Interviewer: What stands out at this site?

Designer: A tryptophan on one of the target's helices, offering both a broad aromatic face and a hydrogen-bond donor. The target is a bacterial glutaredoxin family protein, and the binder is a nanobody. All structures and binding effects here are inferred by computation, and none is measured.

Interviewer: The target reads: MQQGNERVVVYGADWCGVTTGTLRHLDQIGVPYDYVDVDQDAAASQWVKDQNKGKELKPTLDIEGEVLSAPRDYMLDDALKRHGILA

The starting nanobody, numbered sequentially rather than by an antibody scheme, reads: QVQLVESGGGLVQAGGSLRLSCTASGYSVSKNIFAWYRQAPGKERELVAAILRHGSTTYADSVKGRFTISRDNTKNTVSLQMDSLKPEDTAVYYCNAYNLGRSERRNDDFWGQGTQVTVSS

Here is the predicted structure of the unmutated complex.
Amino acid sequence: MQQGNERVVVYGADWCGVTTGTLRHLDQIGVPYDYVDVDQDAAASQWVKDQNKGKELKPTLDIEGEVLSAPRDYMLDDALKRHGILA
Amino acid sequence: QVQLVESGGGLVQAGGSLRLSCTASGYSVSKNIFAWYRQAPGKERELVAAILRHGSTTYADSVKGRFTISRDNTKNTVSLQMDSLKPEDTAVYYCNAYNLGRSERRNDDFWGQGTQVTVSS
């Protein structure tokens, strides 16, 4: 098993433009991530709702336990710096 | 190569307790999403509880306060402690592992064979 090992997990959906925009940003800055499609995993969907007052906000990111819901790129970068993932 | 083996099911009186275990091989319980699902006769399979990579948990409303999911990285097991059992908890309980992958939009889903839990009144 060589999957599921990154410090950043992105919970989202393929149809969501905000999700794909965030994934594109992570790719551009060279930060690896794992991706979870909440349409295909009921546990992930429920967890995302739990983090967002019952709403399935996409994307929701888990950065070593810190949860960000649909962050703007600068907020995401700040969190990545706080975790030592981004310089 | 991934195998999930459930154990701990059985017959128990209402108000009693059971502890289900799911042992994974070829797959780390600490790095992925693990969940328990259940399916009662005539019903669709439903989420019971899940534990995510960094230890976050989520529960179905029907089991909150009664069930506890936990992880033992040393034994590579995920457990479900079920307390205050009700006849409505009678079902086949399945262990599920969701395999995460970098930049992949589809990941592999693994299921155990299931273990029967029967709660008598």

How do they meet?

Designer: The binder's CDR2 covers that tryptophan, W47, and nearby strand residues. CDR3 lies along target residues 33 to 36, and CDR1 meets the target's N-terminus. Each candidate alters the parent, the best design so far.

Interviewer: Take G26Y/L52H/S56A on the binder.

Designer: Predicted affinity falls. In the parent, CDR1's G26 grazes target M1, while in CDR2, L52 rests against target Y11 and W47, and S56 hydrogen-bonds to W47. The candidate has no reliable placement. A more polar residue at 52 or the missing hydroxyl at 56 could be responsible.

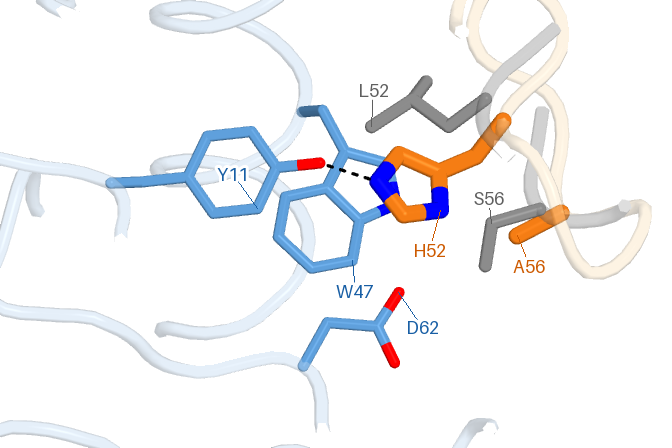
L52H and S56A near target Y11, W47 and D62, with old side chains gray, new ones orange and target residues blue. Here and below, any dashes link polar atoms that lie close in one sampled model; some don't hold up in repeat predictions, and the text doesn't count them.

Interviewer: What about S28T/K31H/S103Q?

Designer: A predicted gain, so this becomes the parent. In CDR1, S28 has no lasting contact, whereas T28 hydrogen-bonds through its backbone to target Q3. H31 leans on target N5, where lysine made a hydrogen bond. CDR3's Q103 newly brushes target D27 and Y33, while binder Y27 leaves target M1. No single swap can claim the credit.

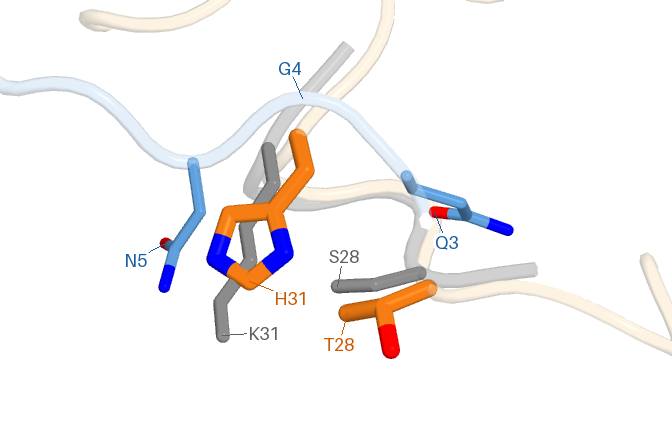
K31H and S28T beside target Q3, G4 and N5.

Interviewer: And A50P/S56I, both in CDR2?

Designer: The calculation strongly disfavors it. The parent's A50 touches target A43, and S56 touches W47. No dependable complex emerges, so I can only infer that proline distorts the binder's strand or isoleucine crowds the tryptophan.

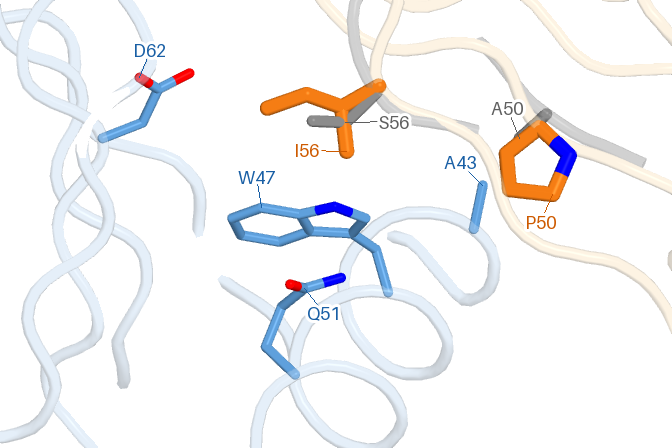
S56I and A50P with target A43, W47, Q51 and D62.

Interviewer: How does L52T/R53Q/R105K fare?

Designer: It comes out far behind in the prediction, with its position on the target uncertain. Threonine shortens the side chain facing target Y11 and W47. Glutamine removes the charge behind R53's salt bridge to target D34, and lysine replaces a CDR3 arginine paired with target D14. Their effects can't be separated.

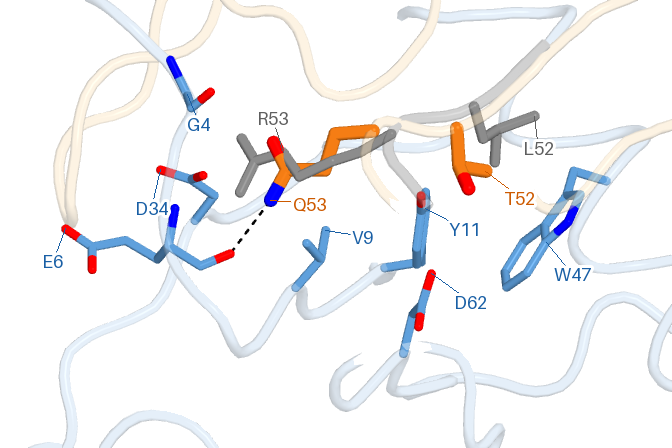
R53Q and L52T among target V9, Y11, D34 and W47.

Interviewer: Suppose CDR3 takes G101P/Q103L.

Designer: That is a predicted loss. The parent's contacts here are light, G101 with target Y35 and Q103 with target D27 and Y33, and the candidate's are unresolved. Proline restricts the backbone and lacks an amide hydrogen, which may suit this loop poorly.

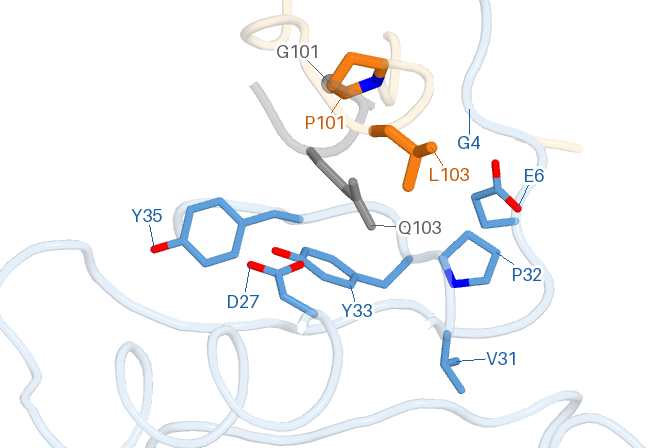
Q103L and G101P near target D27, Y33 and Y35.

Interviewer: What does R53N do alone?

Designer: Predicted affinity is essentially unchanged, and the parent stays. Arginine hydrogen-bonds to the target backbone at G4 and E6, touches N5 and V9, and forms the D34 salt bridge. Asparagine keeps only V9, while binder Y98 picks up target Q40. Polar bonds must repay the cost of shedding water, so the arginine's may be worth less than they look.

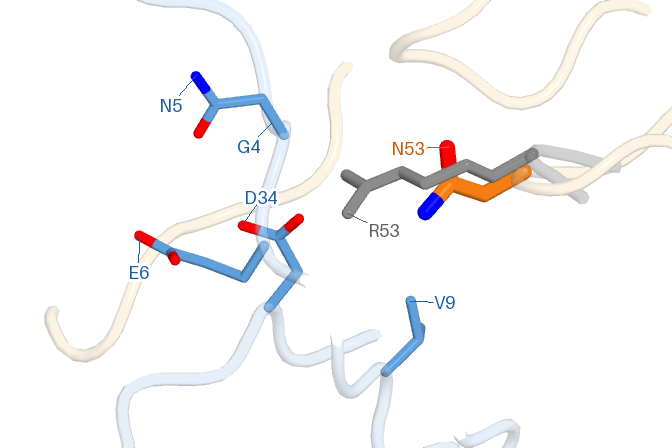
R53N with target G4, N5, E6, V9 and D34.

Interviewer: Consider H54F/L100V.

Designer: Predicted affinity rises sharply, and both swaps carry forward. CDR2's H54 hydrogen-bonds to target D62 and the G65 backbone. Phenylalanine gives up those bonds but lies against R7 and V9 as well as D62 and E64. Charged residues have nonpolar stems, so this patch may be greasier than it seems. In CDR3, V100 keeps leucine's contact with target V36, drops D34 and gains a backbone hydrogen bond with G4. Either swap could contribute.

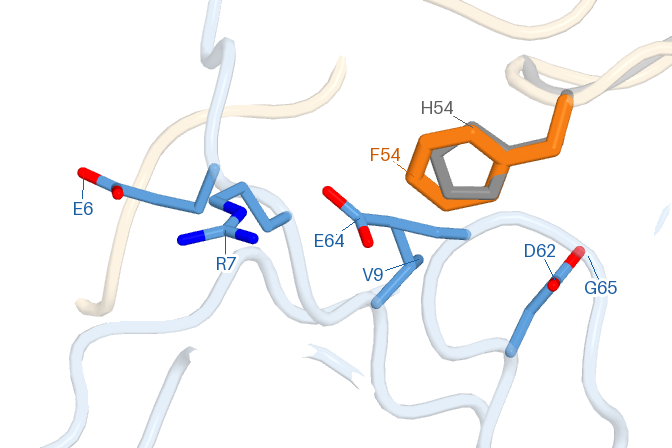
H54F against target R7, V9, D62, E64 and G65.

Interviewer: And L52F by itself?

Designer: A large predicted gain, making this the new parent. Leucine touches target Y11 and W47; phenylalanine keeps both and extends to A43 and A44. The ring probably fills the hydrophobic space between strand and helix more completely. Binder G101 also gains a backbone hydrogen bond with target Y35.

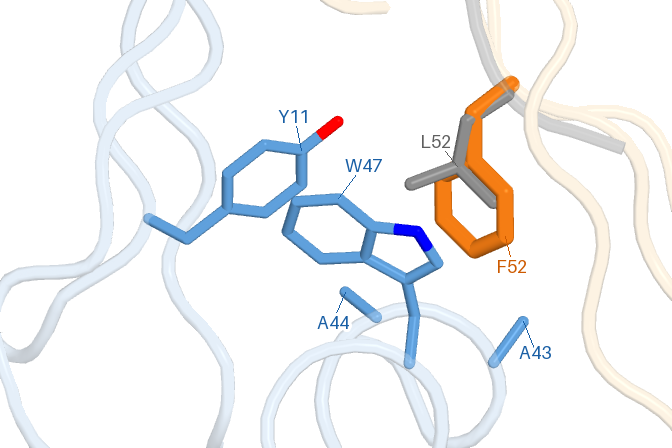
L52F amid target Y11, A43, A44 and W47.

Interviewer: What happens with I33V/D108N?

Designer: It is heavily disfavored by the calculation. CDR1's I33 reaches target V36, and the shorter valine doesn't. CDR3's position 108 goes from no stable contact to skimming target M1 and Q3. Binder R102 and R105 gain salt bridges, but H31's hydrogen bond to target N5 goes, as does packing by binder R53 and Y98. The missing V36 contact is a plausible cause, though it isn't isolated.

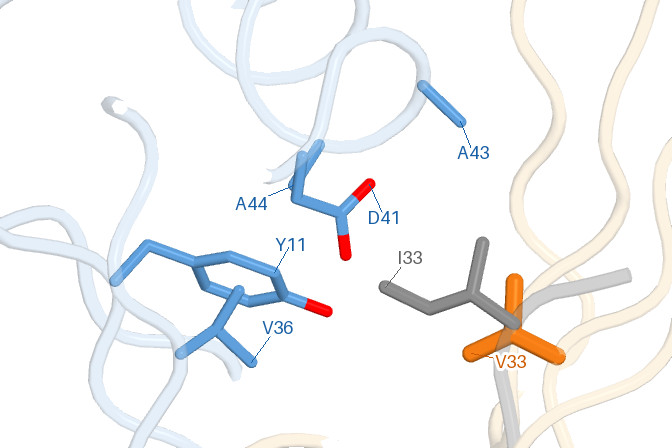
I33V near target Y11, V36, D41, A43 and A44.

Interviewer: How about F54Y/G101T?

Designer: Predicted affinity drops steeply. Tyrosine hydrogen-bonds to the backbone of target R7 but loses phenylalanine's contact with V9. Threonine loses glycine's backbone bond with target Y35 and only skims its surroundings. Binder H31 again lets go of its bond to N5. The hydroxyl may pull the ring off V9, or the branched threonine may displace CDR3.

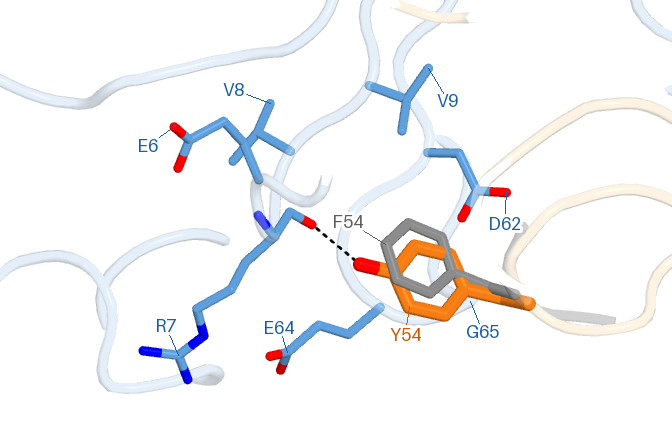
F54Y beside target R7, V9, D62, E64 and G65.

Interviewer: Take G101A/E104R/D108E, all in CDR3.

Designer: This candidate comes out behind in the prediction. Alanine preserves the backbone bond with target Y35. Positions 104 and 108 start without stable partners; R104 now pairs with target D14 and touches L23, while E108 grazes M1. Binder Q103 and N107 add hydrogen bonds to the target backbone. These contacts don't explain the loss.

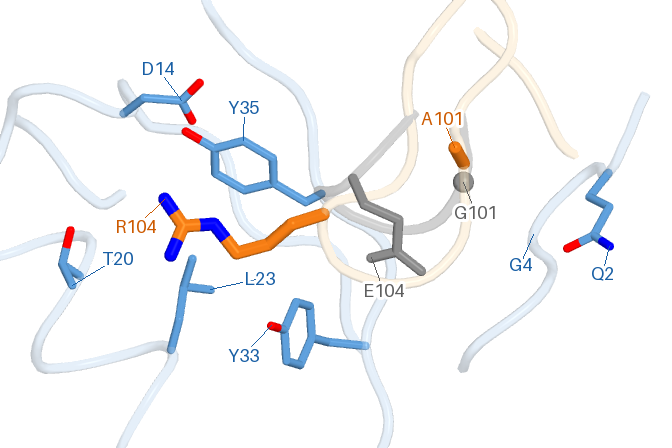
G101A and E104R with target D14, L23, Y33 and Y35.

Interviewer: And E104R without the other swaps?

Designer: A predicted loss as well. Neither glutamate nor arginine holds on to the target here, so the D14 salt bridge doesn't recur. The charge reversal might unsettle an already arginine-rich loop. It could also account for the previous result, so A101 can't be singled out.

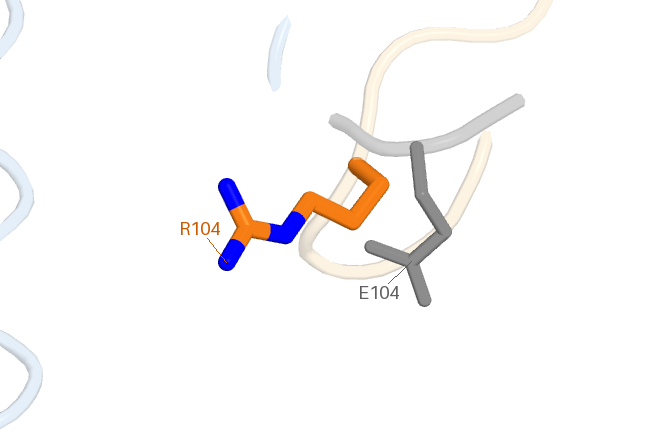
E104R, with no target residue close enough to draw.

Interviewer: What does F54M give?

Designer: A large fall in predicted affinity. Methionine retains target R7, D62 and E64 but misses V9, and binder H31 loses its hydrogen bond to N5. With just one swap, this shows that the prediction depends on position 54. Histidine, tyrosine and methionine all lack the V9 contact, suggesting that a flat, nonpolar ring reaching that valine is what counts.

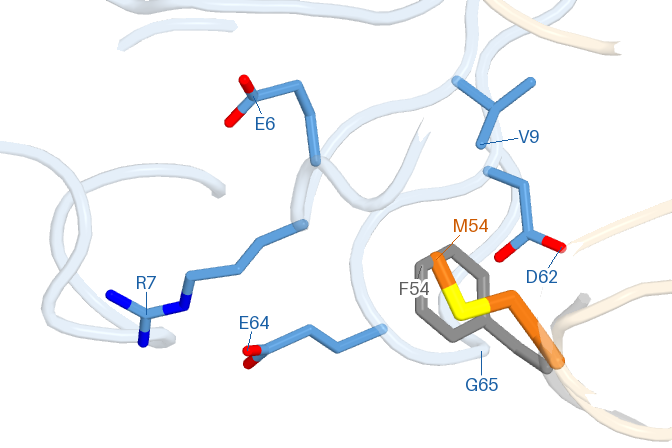
F54M among target R7, V9, D62 and E64.

Interviewer: What about G26F in CDR1?

Designer: The prediction hardly moves, so glycine stays. Both residues merely brush target Q3. A ring at the rim probably has little to bury itself against.

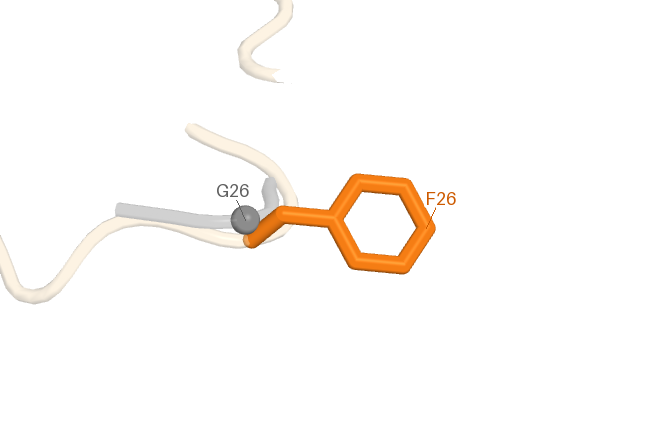
G26F, with no target residue near enough to show.

Interviewer: And D109S in CDR3?

Designer: It comes out level with the parent and isn't kept. Neither side chain engages the target. The binder's framework Y37 gains contact with target A42 and a hydrogen bond to the A43 backbone, without a clear predicted benefit.

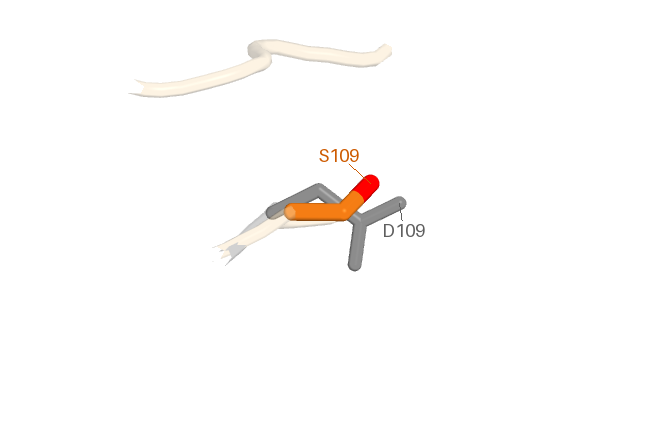
D109S, with no target residue within drawing range.

Interviewer: How does T58M/Y98H do?

Designer: The calculation disfavors it. CDR2's T58 touches target W47 and hydrogen-bonds to D50. Methionine trades both for Q46, which binder L47 stops touching. In CDR3, Y98 lies against target Q40 and D41; histidine hydrogen-bonds to D41 but loses Q40. Binder R102 gains a salt bridge to target D27. The lost hold on the helices may outweigh the new bonds, though the blame can't be divided.

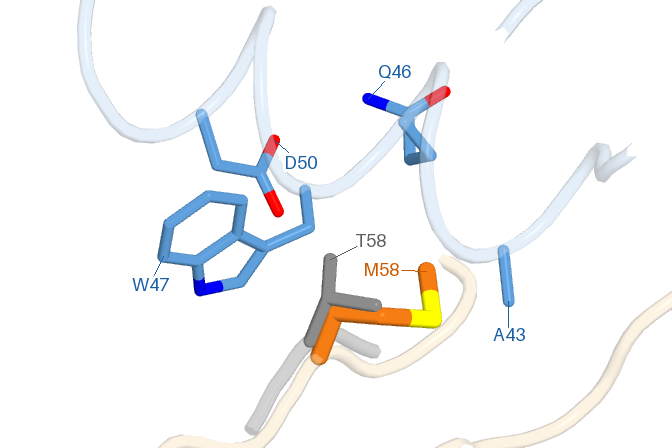
T58M beside target A43, Q46, W47 and D50.

Interviewer: Which design is best overall?

Designer: The one carrying S28T/K31H/L52F/H54F/L100V/S103Q. It comes out far ahead of the start in the prediction, with a confidently modelled interface. Its sequence is: QVQLVESGGGLVQAGGSLRLSCTASGYTVSHNIFAWYRQAPGKERELVAAIFRFGSTTYADSVKGRFTISRDNTKNTVSLQMDSLKPEDTAVYYCNAYNVGRQERRNDDFWGQGTQVTVSS

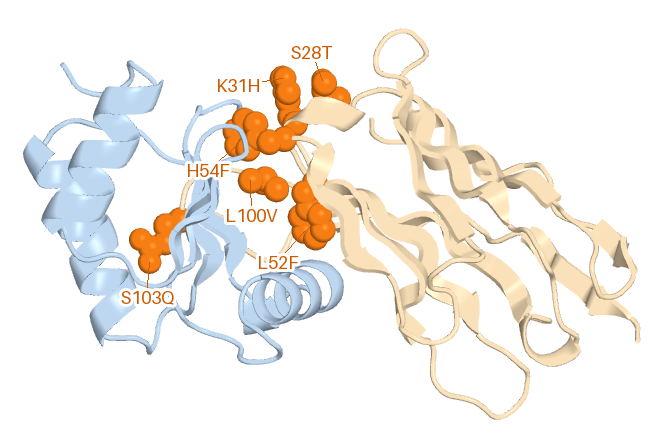
The whole final complex, target pale blue and binder pale orange, with side chains that differ from the start as orange spheres.

Interviewer: So what does this target want from a binder?

Designer: The predictions most clearly favor two phenylalanines in CDR2: F52 among target Y11, A43, A44 and W47, and F54 across R7, V9, D62 and E64. Each is supported by a single swap.

The other preferences rest on combined swaps. The favored design has a small A50, and hydroxyls on S56 and T58 that bond to target W47 and D50. Aliphatic I33 and V100 meet target V36, aromatic Y98 covers Q40 and D41, and the backbones of V100 and G101 pair with G4 and Y35. T28 and H31 engage the target's N-terminal loop. Binder R53 looks central, yet asparagine does about as well in an earlier parent.

The calculations argue against methionine at binder position 54 and arginine at 104. Less directly, they caution against prolines at 50 and 101, polar residues at 52, tyrosine at 54 and a shorter side chain at 33. Extra salt bridges and bulk at the rim bring no dependable predicted gain; close nonpolar fit around target W47 and V9 appears to matter more.